What a Binder Needs on the Barstar-Domain Surface

How does a small protein hold a surface that is greasy in one place and strongly charged in the next? That is the problem here. The target is a barstar (barnase inhibitor) domain-containing protein from Eubacteriales; barstar itself is known for blocking the ribonuclease barnase. Its site sets acidic side chains beside exposed leucines and aromatics, so a binder must answer charge with charge and grease with grease, each in its place. Everything below, structures and outcomes alike, is computed; nothing has been measured in a laboratory.

Target sequence: MKLLLLDMNEMESEEAVHNYLMEKLAFPDYYGKNLDALSDMLTDGAAGNVCVELVRCTALDAPVKKFEAKLETVLEDAAQTVEERDGKFYAVFAGFEPLEPSSMWG
Starting binder: SREERRRERWRGYSREVKKAVEINRIIRLVVRLAAENGVEIPVSALDLFGVDVDDLPEVKESIRKKIEEHIEDEALREKMLAGLDKAVAEVAAQ

In silico complex, binder last:
């Protein structure tokens, strides 16, 4: 299983997210770069055995926040659909939950 | 709620998926500790895509290389490397 990190803080636009996913997951050149196209790609198994971990944007008023919420829904639904078909695609979501560095990092 | 559905899904995830999330927590701790000491490392620079999450020696080596590439301060670098060793060992013990 491969881990793909999608950090929304590093994304300038919706198109930047689609370009990143297309490059990393090797989507074909005809990829439509929209959420319906993403859903189709993921549910067709185009990602393979991958866990996408979405790191949420820190700025709550960032322009990408509405897109981020829609993207989370698409990833969740695709992972559920693939699981129902006995496929392998996973989505996990990280927030600003406190990390506990004192035990590991002093 | 959406958060409640995510917590239930988390409980159902396999050991491999939970391991992948623990590895990401290590990466985020590396990024945060670097930032607290004035070194900015984007999360994408620590992207382990292409490394299997079950190959913990390779995961550790990949993160170690990035720490050495970005952290010039010797004391901070050694602290981060020691923390990495401990964190990966804890993942391996699960």
């Amino acid at each position: 299983m491969k881990l793909l990190l999608l950090d929304m803080n590093e994304m300038e636009s919706e198109e930047a997210v689609h370009n990143y996913l297309m490059e990393k997951l090797a989507f074909p050149d005809y990829y439509g770069k929209n959420l319906d196209a993403l859903s189709d790609m993921l549910t067709d198994g185009a990602a393979g055995n991958v866990c996408v971990e979405l790191v949420r944007c820190t700025a709550l008023d960032a322009p990408v926040k509405k897109f981020e919420a829609k993207l989370e829904t698409v990833l969740e639904d695709a992972a559920q659909t693939v699981e129902e078909r006995d496929g392998k695609f996973y989505a996990v979501f990280a927030g600003f939950e406190p990390l506990e560095p004192s035990s590991m990092w002093g | 709620s959406r958060e409640e559905r995510r917590r239930e899904r988390w409980r159902g995830y396999s050991r491999e998926v939970k391991k992948a999330v623990e590895i990401n927590r290590i990466i985020r701790l590396v990024v945060r500790l670097a930032a607290e000491n004035g070194v900015e490392i984007p999360v994408s620079a620590l992207d382990l895509f292409g490394v299997d999450v079950d190959d913990l020696p390779e995961v550790k080596e990949s993160i170690r290389k990035k720490i050495e590439e970005h952290i010039e301060d010797e004391a901070l670098r050694e602290k981060m490397l020691a923390g990495l060793d401990k964190a990966v060992a804890e993942v391996a013990a699960q």

The starting binder is a minibinder. Its helix 1 points arginines at the target's E72 and E76. Its helix 2 lies over target L5, V92, L99 and W105. A loop, roughly binder residues 43 to 53, runs past target E10, K24 and M1. Each round tests one or more changes against the baseline, the best design so far.

1. Q: Could L29I, V31S, V43T and V91I together cost the binder some of its grip on the target?
A: No, the grip is predicted to tighten, and by a large margin; all four changes join the baseline. In the loop, binder V43 touches target L5 and D7 and bonds to E10 through its backbone. T43 keeps L5 and that bond, and adds a second hydrogen bond to E10. In helix 2, I29 keeps target L99 and W105 but drops M104, and S31 just grazes E10. I91, in helix 4, has no steady contact, like V91 before it. Threonine's hydroxyl probably suits acidic E10 better than valine does, but the round cannot separate the four.

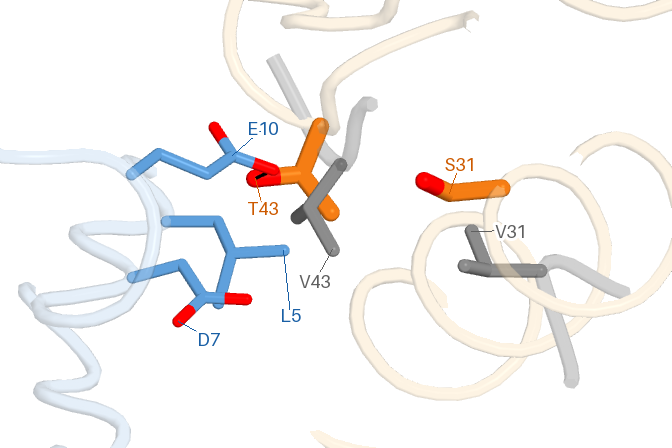
V43T and V31S near target residues L5, D7 and E10, with old side chains gray, new ones orange and the target's residues blue. Throughout, dashed lines are the polar contacts of just the one model drawn; the description keeps to bonds found in a majority of the models.

2. Q: In which direction does the set R6Q, R9T, R28G and L33E push binding?
A: Downward, and far, by prediction; the baseline stands. In helix 1, R6 forms salt bridges with target E72 and E76, while Q6 manages only hydrogen bonds to them and to R56. R9 pairs with target E83; T9 reaches nothing steady. In helix 2, G28 gives up target L5, V55 and L99, and E33 merely brushes W105. The whole pose shifts too. Removing positive charge opposite acids is a likely part of the cost, though the blame is shared.

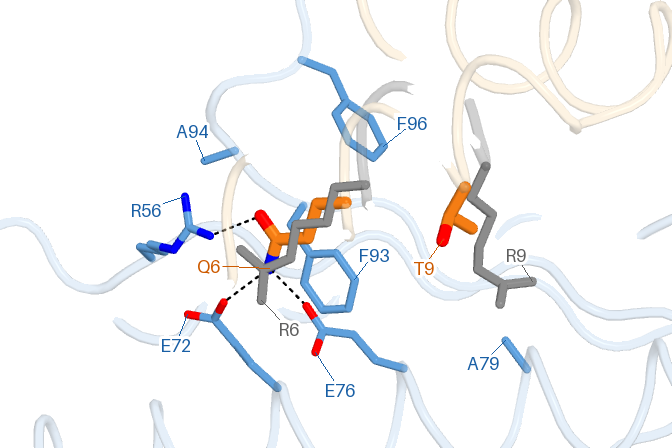
R6Q and R9T near target residues R56, E72, E76 and F93.

3. Q: Had the design carried F49A, would the binder have held onto the target more firmly?
A: Yes, more firmly, in a plain predicted gain, and A49 enters the baseline. F49 sits in the loop against target K24; A49 has no steady contact at all. The change stands alone, so the gain belongs to it, yet the contacts show only a loss and do not explain why it helps.

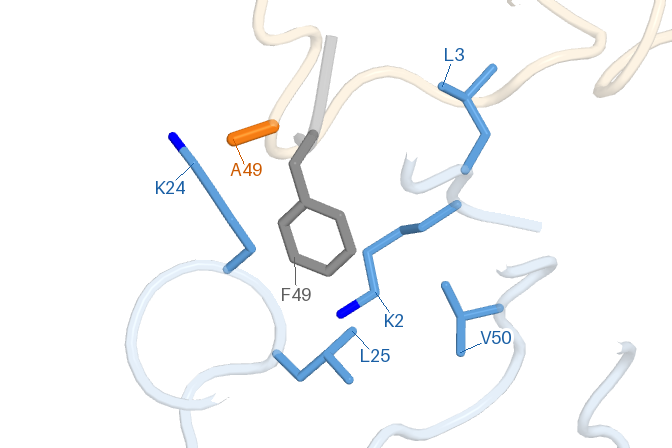
F49A near target residues K2, K24 and L25.

4. Q: Quick q: does the trio I26E, D47E and L48M make the binder bind the target better?
A: No, it is predicted to bind far worse, and the baseline stays. In the loop, D47 forms a salt bridge with target K24. E47 carries the same charge on a longer side chain, but leaves K24 and lies against target L4 and L5. M48 only skims target L3, where L48 sat firmly. In helix 2, E26 stays on target W105 and gains a hydrogen bond to it. An acid against leucines is a poor match and may be one cost among the three.

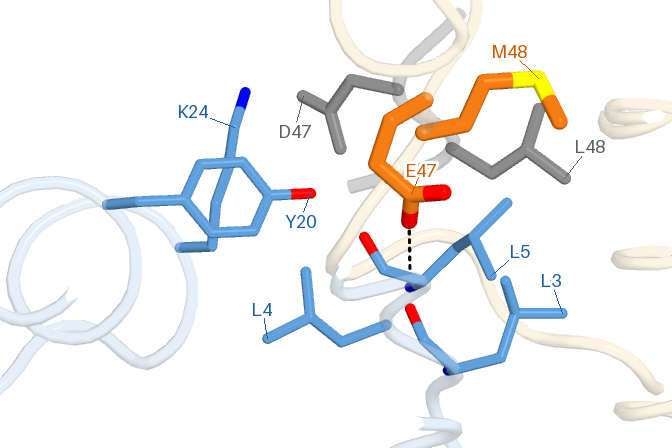
D47E and L48M near target residues L3, L4, L5 and K24.

5. Q: Is the combination R2Q, I27M, V30S and D47E expected to increase the affinity of the binder for the target?
A: No; a large decrease is expected, and nothing is kept. R2, at the start of helix 1, hydrogen-bonds to target T73 and forms a salt bridge with E76; Q2 has only a faint touch on E76. In helix 2, M27 loses target L5, and S30 grazes W105 where V30 rested on it. E47 in the loop holds its salt bridge with target K24 this time. Neutral glutamine cannot pair with E76 by charge, which probably hurts, but the other changes may hurt as well.

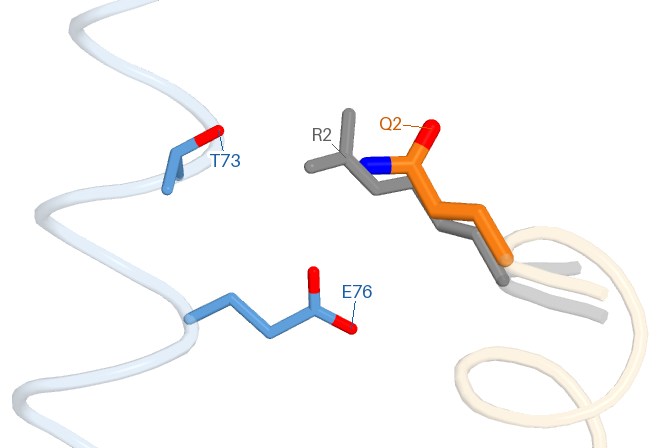
R2Q near target residues T73 and E76.

6. Q: Does the set R25N, I29V, V30P and L84H compromise recognition of the target?
A: Yes, recognition is predicted to be badly compromised, and the baseline is unchanged. Beforehand, I29 and V30 in helix 2 and L84 in helix 4 all rest on target W105, I29 also covers L99, and R25 lightly touches L99. Afterwards the model settles on no placement it can trust, so there are no new contacts to read. Proline tends to disrupt a helix, which makes V30P a suspect, though not an isolated one.

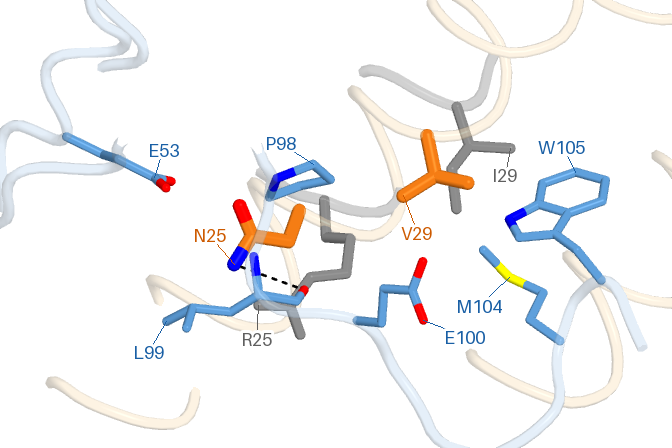
I29V and R25N near target residues L99, M104 and W105.

7. Q: Could N24R cost the binder some of its grip on the target?
A: Yes, the grip is predicted to loosen greatly, and N24 stays. This helix 2 residue touches target L5 and hydrogen-bonds to E53. R24 lies on target L3 and L5 but makes no bond to E53, despite its opposite charge. Elsewhere, binder R2 loses its salt bridge with target E76. The change is alone, so the loss is its own; arginine's greater bulk is a likely reason.

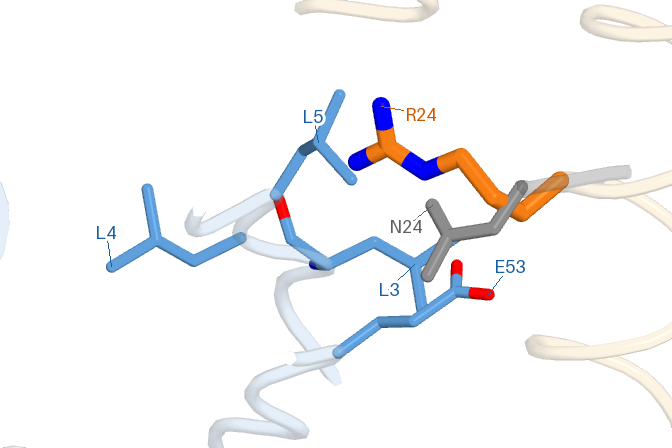
N24R near target residues L3, L5 and E53.

8. Q: In which direction do R6H, E16Q, I29S and L48M, taken together, push binding?
A: Nowhere; by prediction it stays put, and so does the baseline. In helix 1, H6 trades both of R6's salt bridges for one hydrogen bond to target E72, while keeping E76 and F93 and adding F96. In helix 2, Q16 stays on target M1 but loses the bond to its backbone, and S29 keeps W105 but not L99. M48, in the loop, only skims target L3. Gains and losses may offset each other, but the contacts cannot show which matter.

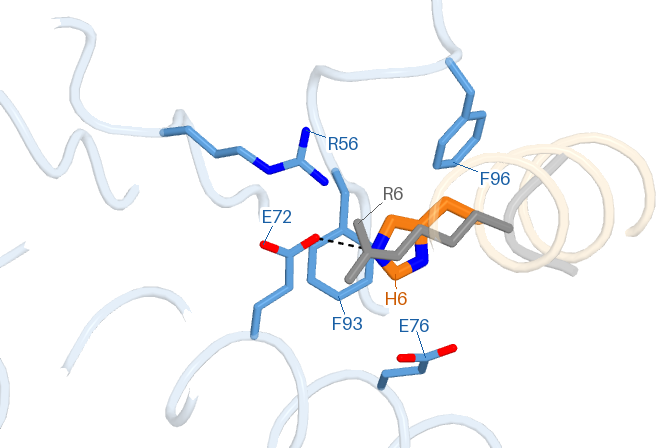
R6H near target residues E72, E76, F93 and F96.

9. Q: Had the design carried Y13K, I27L, E36R and A87Y, would the binder have held onto the target more firmly?
A: No, far less firmly, by prediction, and the baseline holds. Y13, in the loop after helix 1, covers target Y90 and V92, and its side chain hydrogen-bonds to the backbone of A91. K13 scarcely meets Y90. In helix 2, L27 loses target L5, and R36 loses E36's hydrogen bond to S102. Y87, in helix 4, keeps W105. Lysine has no aromatic ring to lay against Y90 and V92, a probable share of the loss.

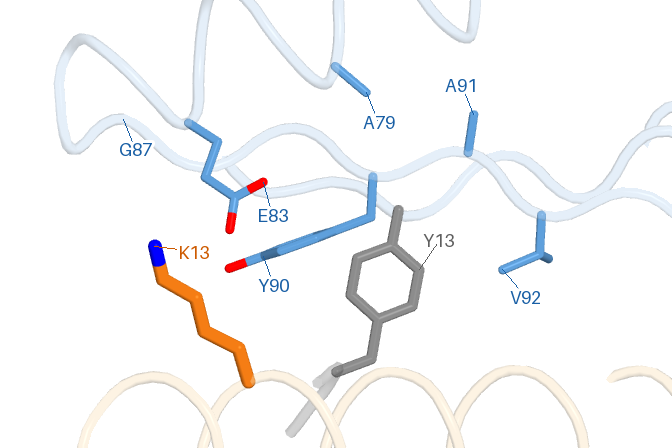
Y13K near target residues Y90, A91 and V92.

10. Q: Quick q: do K18L, N24H, I29Y and D47N make the binder bind the target better?
A: No, it is predicted to bind worse, and none is kept. In helix 2, H24 holds the bond to target E53 and touches L3, L4 and L5. Y29 leaves L99 for E100 and M104 while staying on W105, and L18, like K18, has no steady contact. In the loop, N47 swaps the salt bridge with target K24 for a hydrogen bond to Y20. Several of these contacts look richer, so they do not readily explain the loss.

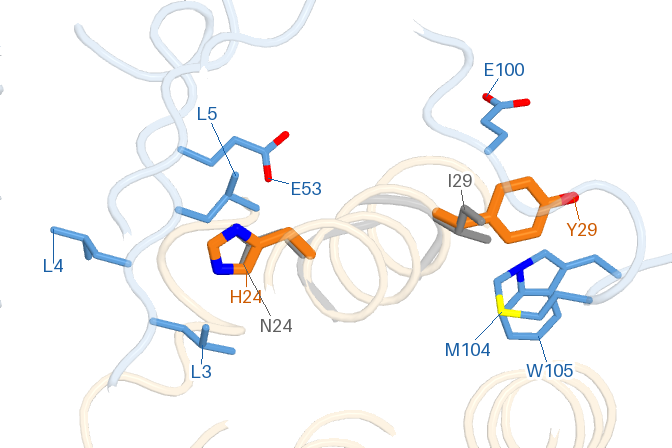
N24H and I29Y near target residues L3, L5, E53, M104 and W105.

11. Q: Is K79R expected to increase the affinity of the binder for the target?
A: No; no change is expected, and K79 remains. In helix 4, K79 rests on target G106. R79 covers W105 as well, and its side chain hydrogen-bonds to the backbone of W105, while binder A87 lets go of W105. Both side chains are positively charged, so the swap is probably a mild one.

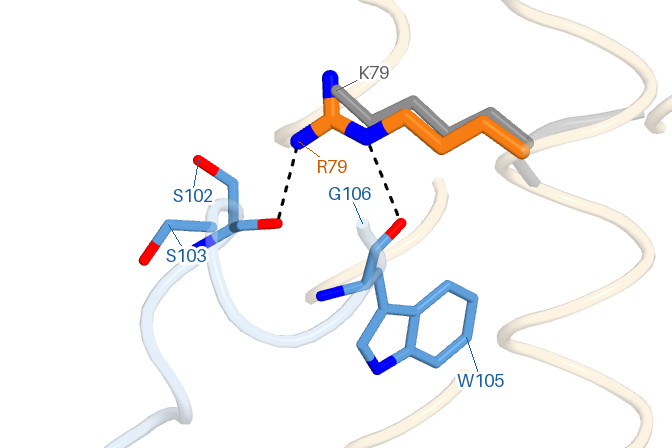
K79R near target residues W105 and G106.

12. Q: Does S44V compromise recognition of the target?
A: Yes, recognition is predicted to be plainly compromised, and S44 stays. In the loop, S44 bonds to target E10 through its backbone and touches Y20. V44 keeps both contacts, though binder P42 nearby loses E10. Since the change is alone, the cost is its own; a greasy side chain beside acidic E10 is a likely reason.

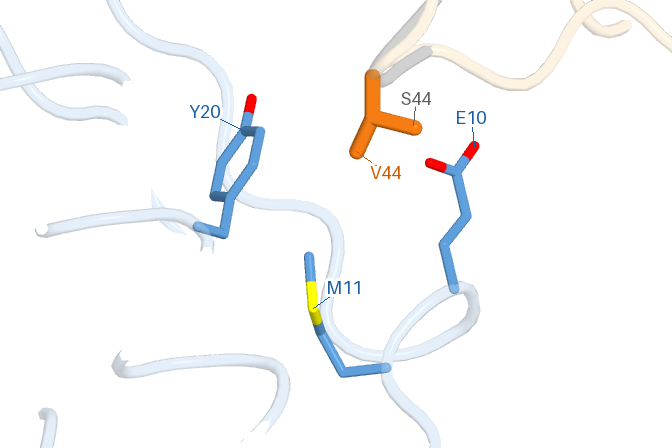
S44V near target residues E10 and Y20.

13. Q: Could D47S, L48V and V51I cost the binder some of its grip on the target?
A: No, the grip is predicted to tighten, plainly, and all three loop changes join the baseline. S47 gives up the salt bridge with target K24 but still touches it. V48 barely meets target L3, and I51 keeps a light touch on M1. Elsewhere, binder N24 gains L3 and A49 gains K24, while E16 loses M1. These contacts do not clearly explain the gain, and the three are not separated.

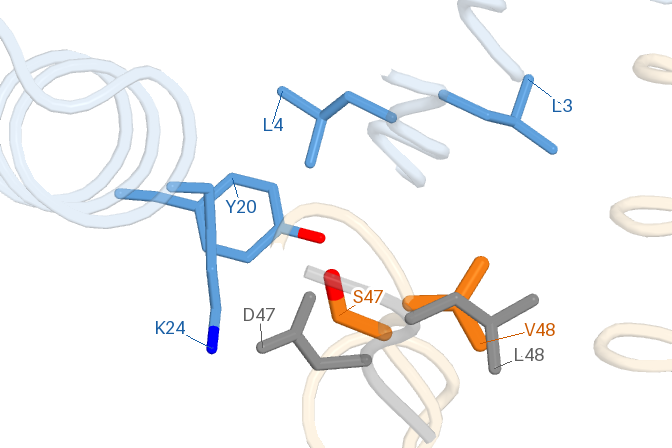
D47S and L48V near target residues L3, Y20 and K24.

14. Q: In which direction does the set E3A, R5L, R32H and A49L push binding?
A: Downward, plainly, by prediction; the baseline stands. In helix 1, A3 loses E3's salt bridge with target R56, and L5 loses a light touch on E76. In helix 2, H32 rests on target L99 and P101. In the loop, L49 covers L4 as well as K24. Losing charge that faces opposite charge probably costs more than the added grease returns, though the four are mixed.

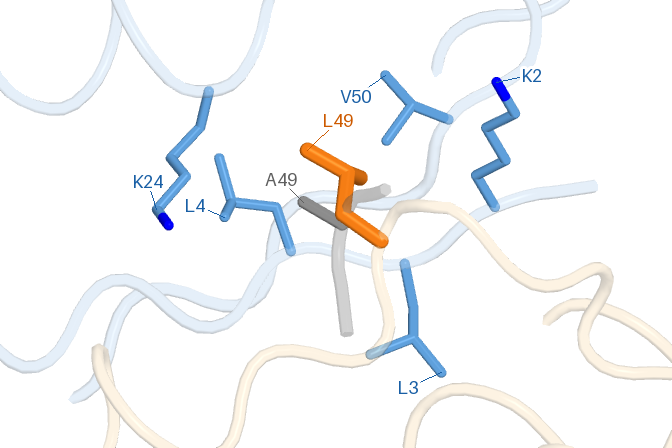
A49L near target residues L4 and K24.

15. Q: Had the design carried I29V, T43S, V48N and I51V, would the binder have held onto the target more firmly?
A: No, less firmly, by prediction, and the baseline stays. In the loop, S43 keeps both hydrogen bonds to target E10 but no longer lies against L5. In helix 2, V29 keeps W105 and loses L99. N48 and V51 touch the target as lightly as their predecessors. Smaller side chains at 43 and 29 cover less greasy surface, a likely but unproven cause.

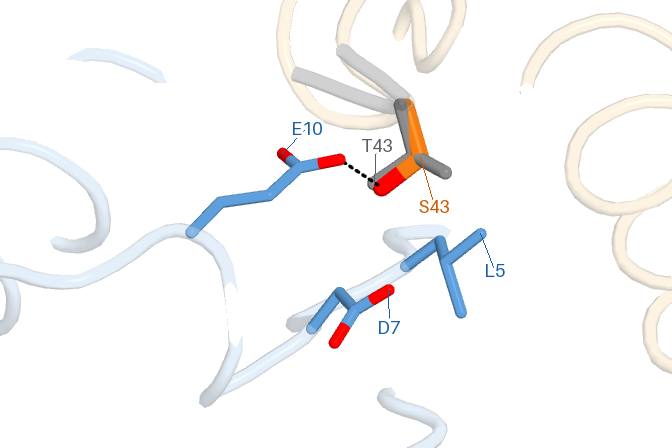
T43S near target residues L5 and E10.

16. Q: Quick q: do N24H, L33A and E36A make the binder bind the target better?
A: No, it is predicted to bind worse, and none is kept. All three sit in helix 2. H24 holds the bond to target E53 and adds L4 to L3 and L5. A33 makes only a light touch, as L33 did. A36 loses the hydrogen bond to target S102, which alanine's side chain cannot make; that may contribute.

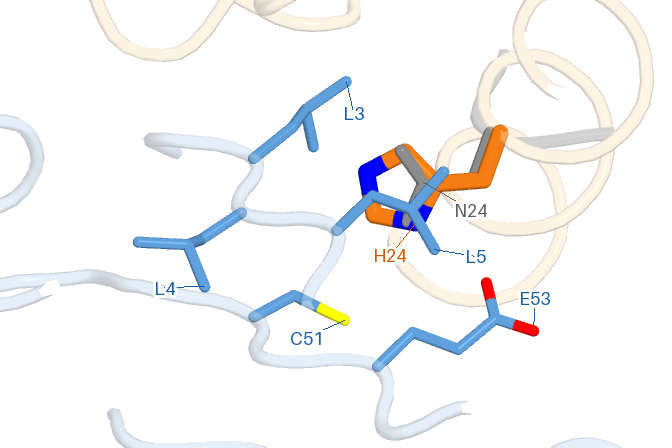
N24H near target residues L3, L4, L5 and E53.

17. Q: Are R2K, E16L, L33I and D52E together expected to increase the affinity of the binder for the target?
A: No; a large decrease is expected, and the baseline stands. In helix 1, R2 holds target T73 and E76, while K2 reaches nothing steady. In helix 2, L16 settles on target M1, and I33 loses a faint touch on S102. E52, in the loop, keeps the hydrogen bond to M1's backbone. Binder E3 also loses its salt bridge with target R56. Lysine is positive too, so charge alone seems not to be enough at position 2, though the changes came together.

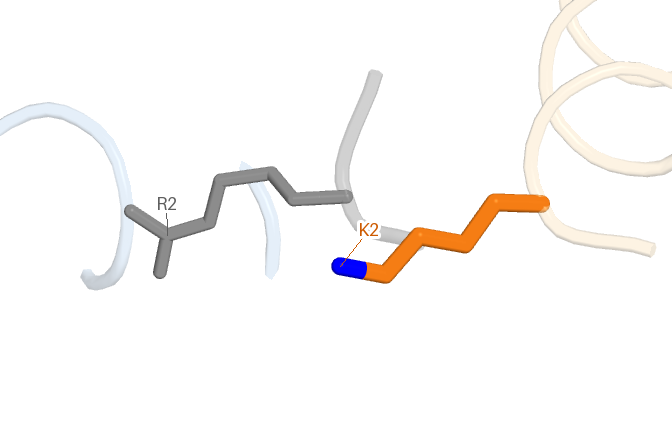
R2K, with the old binder laid onto the new pose; no target residue is close enough to be drawn.

The best design overall is the baseline set in round 13.

Final binder: SREERRRERWRGYSREVKKAVEINRIIRIVSRLAAENGVEIPTSALSVAGIDVDDLPEVKESIRKKIEEHIEDEALREKMLAGLDKAVAEIAAQ

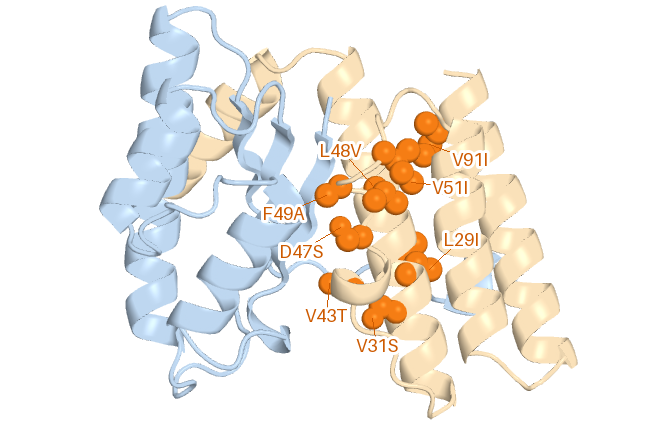
The whole final complex, target pale blue and binder pale orange, with side chains that differ from the start as orange spheres.

What does this target want from a binder? The predictions favor arginine at binder positions 2, 6 and 9, facing target E72, E76 and E83. The case at 2 rests on two poor rounds, both with mixed changes; at 6 it is softer, since histidine came through one mixed round unharmed. Y13 looks worth keeping against target Y90 and V92. At 24, a modest polar side chain that bonds to target E53 is favored: arginine alone did badly, and histidine sat in two losing sets. Near target E10, keep serine at 44, where valine alone did worse, and threonine at 43, with less certainty. Small is favored at 49, where alanine alone beat phenylalanine. A salt bridge to target K24 from position 47 seems dispensable. Over W105, greasy side chains at 26, 29, 30 and 84 fit the surface, although serine at 29 was tolerated in one mixed round. Avoid proline within helix 2, and avoid trading away the charges that face target acids. Above all, do not count contacts and expect them to add up: some changes gained contacts and lost predicted binding, and others did the reverse.